The target was RNA 2',3'-cyclic 3'-phosphodiesterase from Enteractinococcus.

Target sequence: MTRYFIGLMLPPPVQAHLTGLVNTIRAALPAQRPLKVSWNHPADLHCTLVFIGHSHDEHRLVISMTEVAAQLPATTLTLAGATHWLGRNSLAVPVKGADELGTAFIERMGQLSSDRWAGRRPFHGHVTIGRVRPRPRPAEDLFTQHIVEPVAWQATQVQLVRGTDASSGPRYRVVAHAPLAGPLNI

Starting minibinder sequence: MTKEELKAVIDEILDENEDILDAAAENNGYLDASGLQRLADKLKERGINLEEFMSDDELIEYFK

The predicted pose of the binder on its target:
């Protein structure tokens, strides 16, 4: 089944920046590692705005995404803060500047999501960098509290992204783009 | 069965069924309808009906 989300794929310099952070974390881990760690491929790094899920009309998603994006300004995104757990076992980095976009896409397109609670949670911008199974106990946690050196980039469009079943290499494919409006009061 | 015992069983199921959590990674760690149904099916294999123990709000809180 094909799964979709709307999001912001990271440009290559930001991918490289996060690869450096991942390497710092990996170097801090002990040689014996009973944990299973799955690091995201650099080309898959992204900031999700709204999760859609399975069995959707791709054409309708493109139209709706385009209509929403046309009403929202281009924005500066910044990686900043510390690595943290997201949900049960996802390791993430905060993204500043995405909240207006994420909130709007959840409000306008959340009803198209297979997650029936998508409109009931506040948006917090982030990039997932990997997953850890099982999640370590707090006393053994070597993954969180790594400070990311701030880096910024411009989001001038949003992307409809399709997951694939790739077993190696990148698993996400951008299938459509939608331009954001220009900055207000330019 | 207490809610703490249920949470421990859910933890075991999620640890044994990585595909459920992999799908949630695309959704900020939250399960969608498909993921919740797969979790519910695994619980039924153990004789547990999830709706008897957790409301929607409790599920949202558990997976935040």
């Amino acid at each position: 089944m094909t799964r979709y989300f709307i999001g912001l794929m990271l440009p290559p310099p930001v991918q490289a920046h996060l690869t450096g952070l991942v390497n710092t974390i990996r170097a801090a881990l002990p040689a014996q590692r009973p944990l299973k760690v799955s690091w995201n491929h650099p080309a898959d790094l992204h900031c999700t705005l709204v999760f859609i899920g399975h069995s959707h009309d791709e054409h309708r998603l493109v139209i709706s995404m385009t209509e929403v994006a046309a009403q929202l300004p281009a924005t500066t995104l910044t990686l900043a803060g510390a690595t943290h757990w997201l949900g049960r076992n996802s390791l993430a980095v905060p993204v500043k500047g995405a909240d207006e976009l994420g909130t709007a896409f959840i409000e306008r397109m959340g009803q198209l999501s297979s997650d029936r609670w998508a409109g009931r949670r506040p948006f917090h911008g982030h990039v997932t960098i990997g997953r850890v199974r099982p999640r370590p106990r707090p006393a053994e946690d070597l993954f969180t509290q790594h400070i990311v050196e701030p880096v910024a980039w411009q989001a001038t469009q949003v992307q409809l992204v399709r997951g694939t079943d790739a077993s190696s290499g990148p698993r996400y494919r951008v299938v459509a783009h939608a331009p954001l409006a220009g900055p207000l009061n330019i | 069965m207490t809610k703490e015992e249920l949470k421990a069983v859910i933890d075991e199921i999620l640890d044994e069924n990585e595909d459920i959590l992999d799908a949630a990674a695309e959704n900020n760690g939250y399960l969608d309808a498909s993921g919740l149904q797969r979790l519910a099916d695994k619980l039924k294999e153990r004789g547990i009906n999830l709706e008897e123990f957790m409301s929607d709000d409790e599920l949202i809180e558990y997976f935040k």

Every structure and every judgement about binding below came from computational prediction, and none from measurement.

## Design 1: L21F/I60V

In the starting binder, the first baseline, L21 on helix 2 grazed target N89, and I60 on helix 4 lay against target W117 and R121. L21F/I60V was predicted to be tolerated, ranking about the same, and was not kept. F21 reached target N89, R131 and R133, while V60 held W117 but lost R121. A gain at one site may have offset a loss at the other.

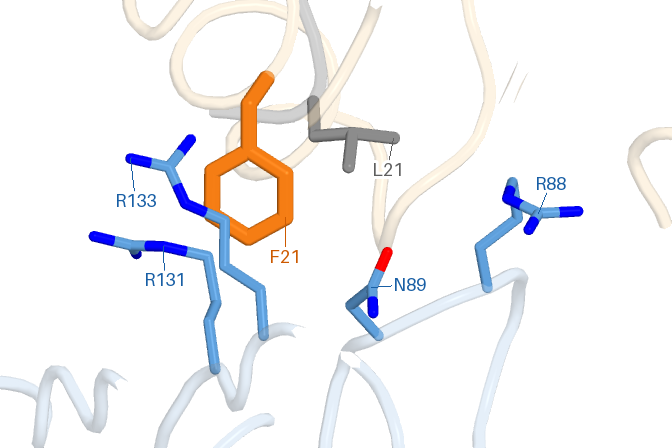
L21F beside target R88, N89, R131 and R133, with the old side chain gray, the new one orange and target residues blue. In every panel, a dashed line is a polar contact in that particular model; a bond that most other predictions lack is treated as absent in the text.

## Design 2: D11E

Binder D11, on helix 1, rested against target R88 and formed a salt bridge with it. D11E left the modelled interaction essentially unchanged, and aspartate stayed. Glutamate kept the bridge without the packing, suggesting that charge mattered more here than exact length.

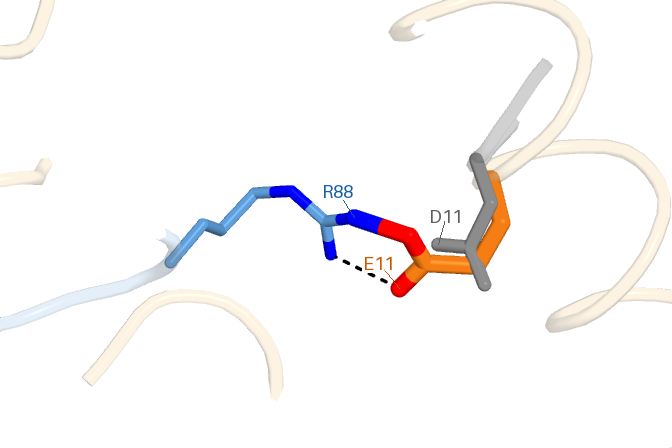
D11E beside target R88.

## Design 3: L14Y/D32H

L14 on binder helix 1 touched target R88, while loop residue D32 met target F51, S114 and D115, hydrogen bonding to S114. L14Y/D32H ranked worse and was dropped. The complex could not be modelled reliably. Added bulk at either site, or the loss of an acid facing an arginine-rich surface, could have been responsible.

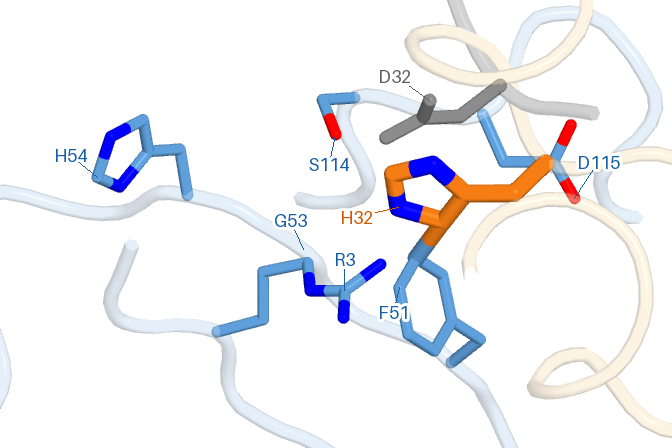
D32H among target R3, F51, S114 and D115.

## Design 4: E26R

E26R reversed the charge of a binder helix 2 residue that paired with target R3, packed against F51 and Y172, and hydrogen bonded to Y172. The mutation was predicted to be damaging, and the baseline stood. No dependable pose emerged, but an arginine would probably have repelled the R3 that glutamate attracted.

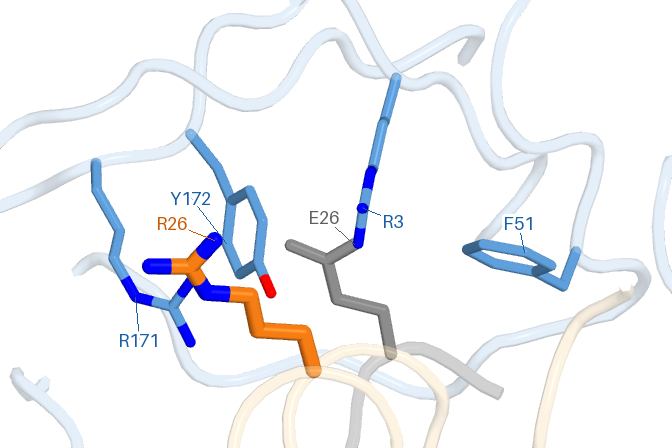
E26R with target R3, F51, R171 and Y172.

## Design 5: I60W

I60W put a large aromatic ring where the binder's isoleucine had met target W117 and R121. The modelled interaction got stronger, and this design became the baseline. W60 kept both partners and added target R120, although binder E26 lost its hydrogen bond to target Y172. A broad indole can lie against both aromatic rings and arginine side chains, which plausibly suited this patch.

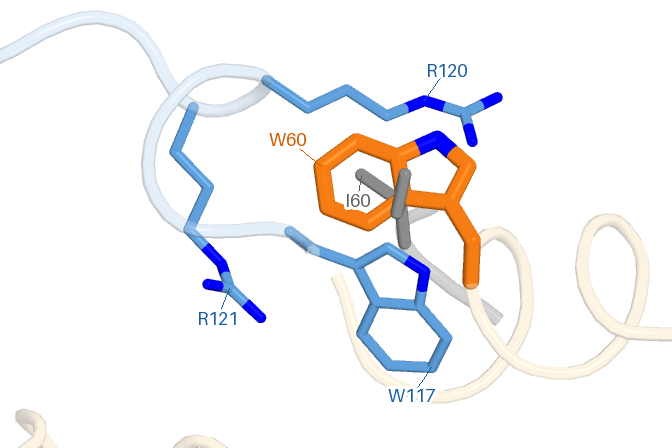
I60W with target W117, R120 and R121.

## Design 6: L21M/L31Y

In the new baseline, binder L21 leaned on target R133, and loop residue L31 only brushed target D115. L21M/L31Y was expected to hurt and was set aside. With no trustworthy placement of the binder, the cost of a more flexible methionine could not be separated from that of a bulkier loop residue.

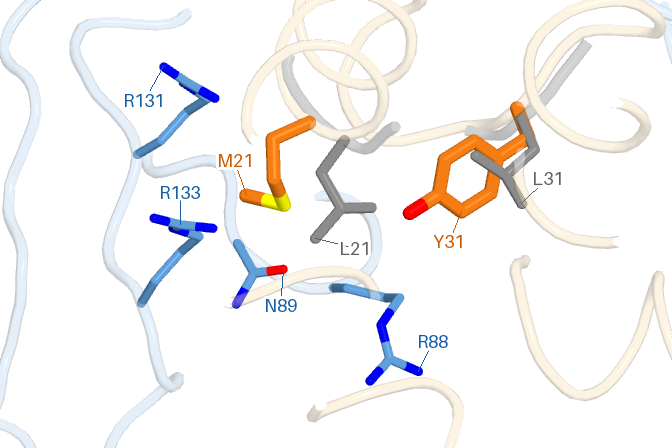
L21M/L31Y, shown with target R88, N89, R131 and R133.

## Design 7: D32E/L36Y

Binder D32 now formed a salt bridge with target R3 alongside its contacts with F51, S114 and D115, and L36 on helix 3 sat against target W117. With D32E/L36Y the modelled interaction got weaker, so neither mutation was retained. The new contacts were uncertain. Since charge was conserved and both side chains grew, crowding was one possible cause.

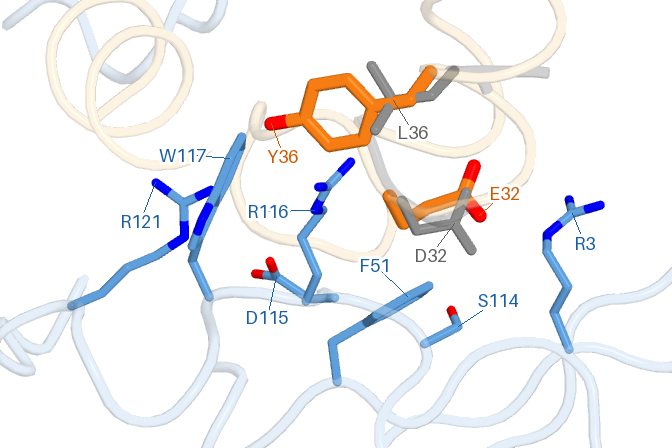
D32E/L36Y with target R3, F51, S114, D115 and W117.

## Design 8: N27F/Y30I

In the binder loop after helix 2, N27 touched target F51 and hydrogen bonded to D115, while Y30 lay against target G87 and R121. N27F/Y30I ranked worse than the baseline and was discarded. No clear binding mode was predicted. Phenylalanine lacks asparagine's polar amide and isoleucine lacks tyrosine's flat ring, so either could have removed a useful interaction.

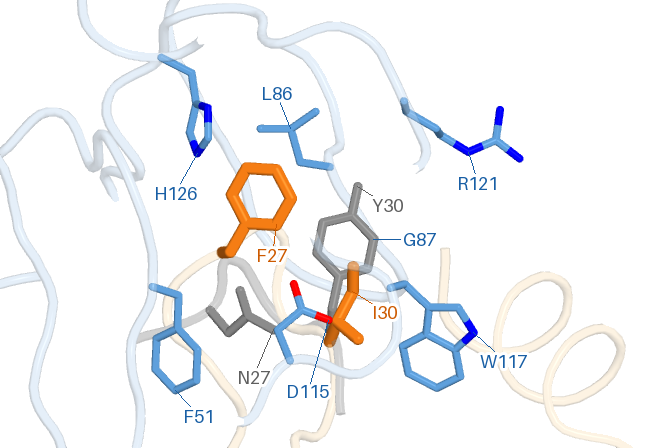
N27F/Y30I with target F51, G87, D115 and R121.

## Design 9: N27F/L59I

N27F/L59I again replaced the binder asparagine facing target F51 and D115, this time along with a helix 4 leucine that contacted target W117. The pair was predicted to be severely damaging and was not adopted. Its pose was also unreliable. Losses in both designs containing N27F cast suspicion on that mutation, though it was never tried alone, and the differently branched I59 may have fitted poorly too.

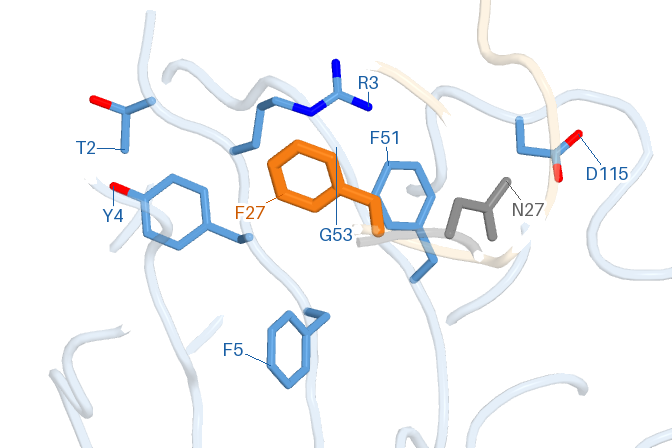
N27F laid onto the earlier design's pose, near target R3, F5, F51 and D115.

## Design 10: D15S/L31P

Binder D15 on helix 1 made only glancing contact with target R133, as did loop residue L31 with target D115. D15S/L31P ranked far better and became the baseline, joining I60W.

S15 packed against target P134, whereas P31 had no persistent target contact. Along binder helix 2, E18 and L21 gained backbone hydrogen bonds with target R131, E18 left target K36, and D22 switched its salt bridge from target R131 to R3. Proline may have stiffened the loop and helped seat the helix, but this design did not separate the two mutations.

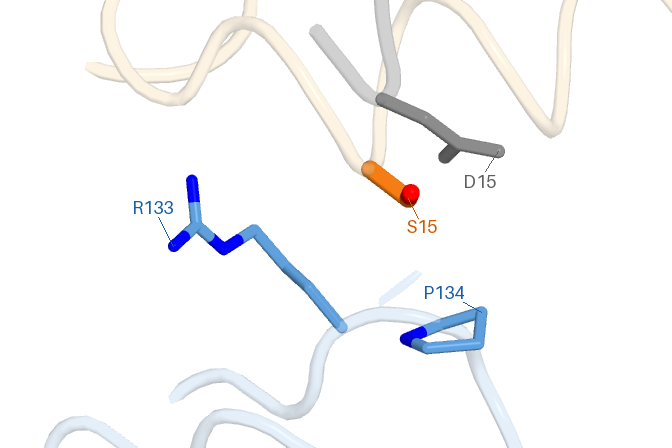
D15S beside target R133 and P134.

## Design 11: W60I

W60I restored the binder's original residue where tryptophan now met target W117 and R120. The modelled interaction weakened, and W60 stayed. Isoleucine still reached target W117 and R120, and R121 as well, so the local partners alone did not explain the loss. Farther away, binder E18 and L21 lost their backbone hydrogen bonds with target R131. The larger ring probably gave better packing and may have steadied the whole binder.

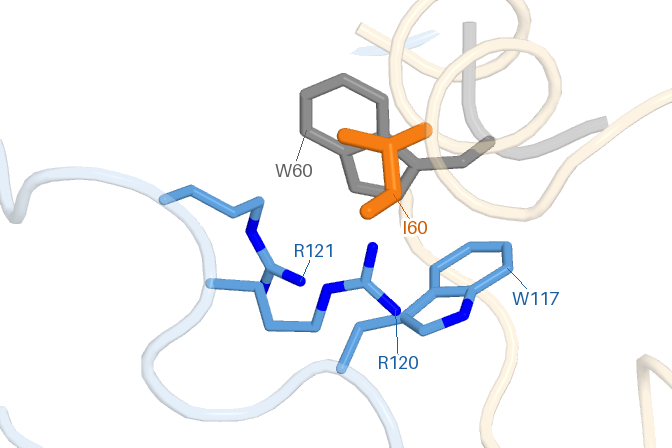
W60I with target W117, R120 and R121.

## Design 12: E26D/A33P

Binder E26 now bridged to target R3 and R171, nestled against F5, F51 and Y172, and made a hydrogen bond with Y172 and a backbone one with T48. A33 on binder helix 3 scarcely reached target S114. E26D/A33P was expected to hurt badly and was rejected.

D26 kept the aromatic packing and the T48 bond but lost the salt bridges and the Y172 hydrogen bond, while P33 settled against S114. Aspartate was probably too short to reach those polar partners, although proline could also have strained helix 3.

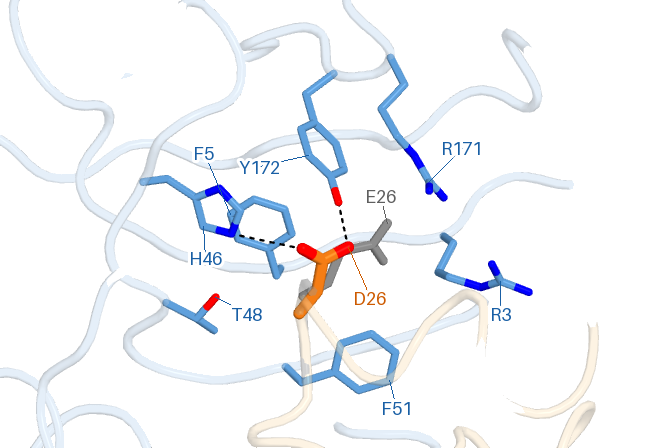
E26D among target R3, F5, T48, F51, R171 and Y172.

## Design 13: L21F/A24D

On binder helix 2, L21 shared a backbone hydrogen bond with target R131, and A24 lightly touched target S90. L21F/A24D ranked worse, leaving the baseline in place. The binder shifted, bringing F21 against target R88 and D24 against R131, and its D11 and E18 lost their respective salt bridges to target R88 and R133. L21F had been tolerated in design 1, which hinted that A24D was the difficulty, but the surrounding sequence had changed since then.

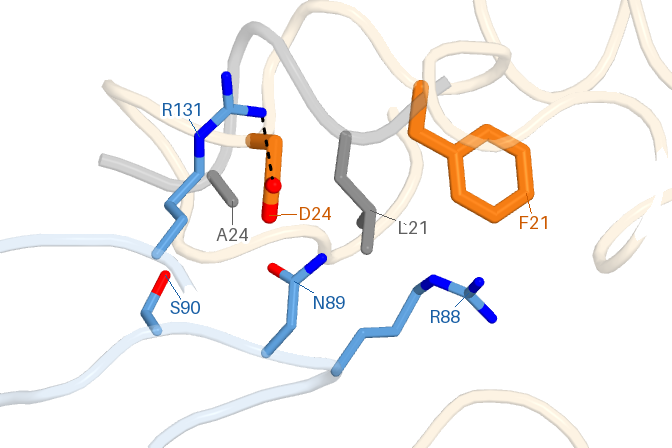
L21F/A24D with target R88, N89, S90 and R131.

## Design 14: D11E/E18Q

Binder D11 paired with target R88, while E18 formed salt bridges with target R131 and R133 and a backbone hydrogen bond with R131. D11E/E18Q weakened the modelled interaction and was not carried forward. E11 kept its bridge, but Q18 made only a hydrogen bond and packing contact with R133. Because D11E alone had been neutral earlier, the missing charge at position 18 was the likelier cause.

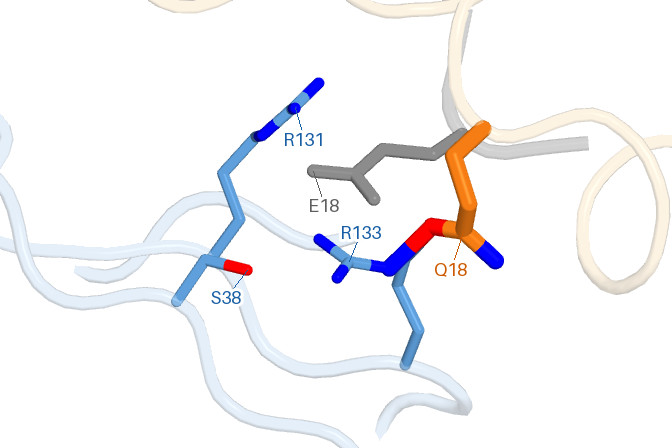
E18Q with target S38, R131 and R133.

## Design 15: D22M/F63Y

D22 on binder helix 2 formed salt bridges with target R3 and R171, and F63 on helix 4 rested on target R88 and W117. D22M/F63Y was predicted to be damaging, so both original residues remained. Y63 kept the same partners, whereas M22 traded the salt bridges for packing against target R131 and R171. Nonpolar contact seemed a poor substitute for charge pairing, though a cost from the tyrosine hydroxyl could not be excluded.

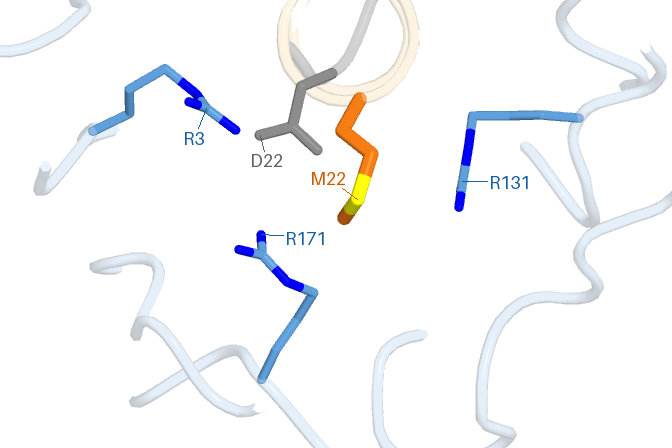
D22M with target R3, R131 and R171.

## Design 16: S15T/L36D

Binder S15 lay against target P134, and L36 against target W117. After S15T/L36D the modelled interaction got much weaker, and the baseline was retained. The binder could not be placed with confidence. Putting a carboxylate against tryptophan in place of leucine was the more drastic change and the likelier cause, but threonine's effect was not isolated.

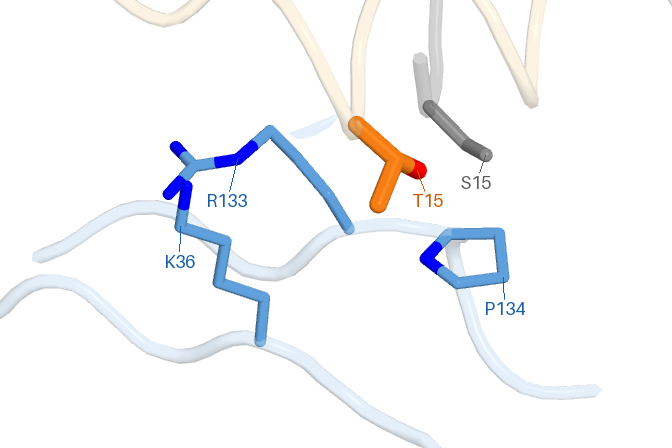
S15T near target K36, R133 and P134.

## Design 17: S15D/A25S

S15D/A25S returned aspartate to the binder position beside target P134 and added a hydroxyl to a helix 2 alanine that touched target T128 and made a backbone hydrogen bond with H46. The pair was predicted to be advantageous and became the baseline.

D15 kept P134 and gained a backbone hydrogen bond with target R133, while S25 showed the same contacts as alanine. The new bond, an acid near R133 or a more polar neighbour for T128 might each have contributed. Serine at position 15 was evidently dispensable here, which pointed toward L31P as the source of the gain in design 10.

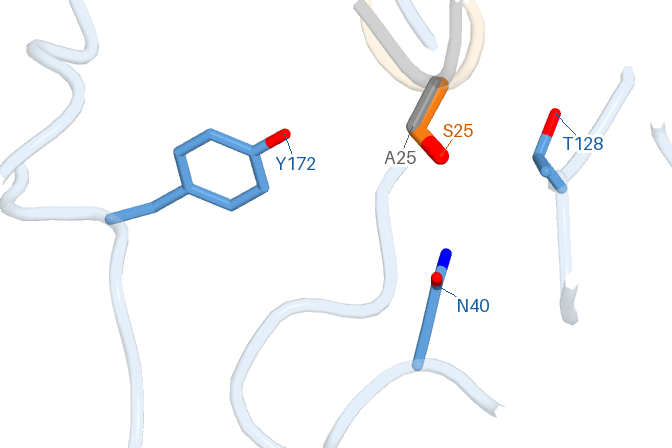
A25S with target N40, T128 and Y172.

## Design 18: I10L

I10L changed only the branching of a binder helix 1 residue that had no lasting contact with the target. The design ranked far worse and was dropped. L10 likewise made no steady contact, yet binder D15 lost its packing against target P134, and E18 lost hydrogen bonds with target S38 and R131. Direct contacts at position 10 did not explain this, but altered packing within the binder may have displaced its interface residues.

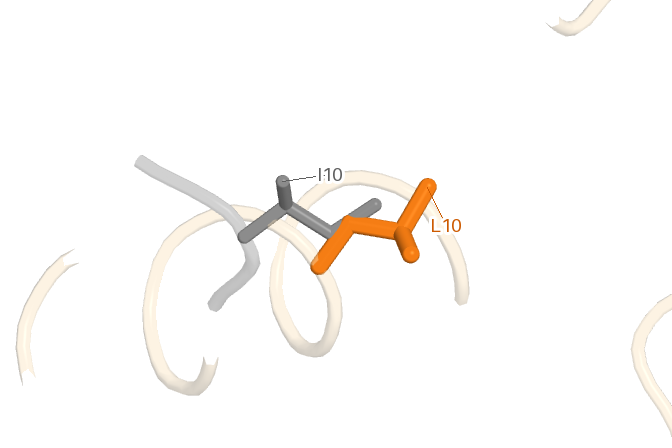
I10L, with no target residue close enough to be drawn.

## The resulting binder

Design 17 was the best overall and ranked far better than the start. It differed from the start by A25S/L31P/I60W, and its interface was predicted with confidence.

Final sequence: MTKEELKAVIDEILDENEDILDAASENNGYPDASGLQRLADKLKERGINLEEFMSDDELWEYFK

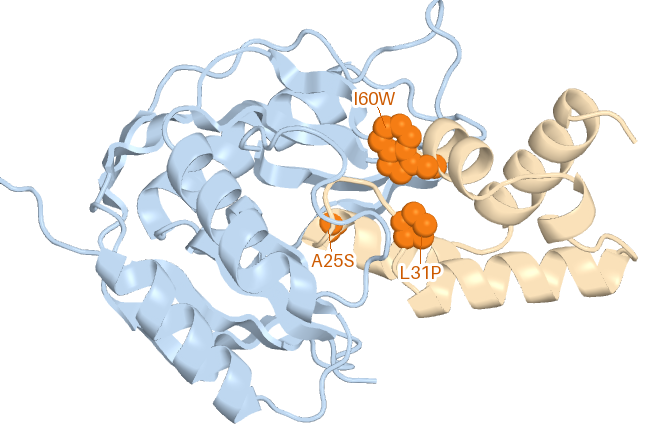
The whole final complex, with the target pale blue, the binder pale orange and the side chains of A25S/L31P/I60W as orange spheres.

## What the target favored

The predictions favored an acidic binder helix 2 facing the target's arginines: E18 toward R131 and R133, D22 toward R3 and R171, and a full-length glutamate at position 26 reaching R3 among F5, F51 and Y172. Either acid served at binder position 11, opposite target R88. In the best model, the binder's small S25 fitted beside target T128, and its polar N27 and N28 hydrogen bonded to target D115 and H126, respectively.

Around target W117, the predictions favored hydrophobic and aromatic side chains, supplied by binder Y30, L36, L59, W60 and F63, with D56 and D57 pairing with target R116 and R120. Tryptophan at position 60 had the clearest support, having been tested alone in both directions. Away from direct contact, isoleucine was preferred to leucine at binder position 10, and proline at 31 probably helped.

Reversing the charge of binder E26 was the clearest interface change to avoid. Paired mutations also argued, less conclusively, against shortening E26, neutralizing E18 or D22, placing an acid at position 24 or 36, putting phenylalanine at 27, or enlarging D32.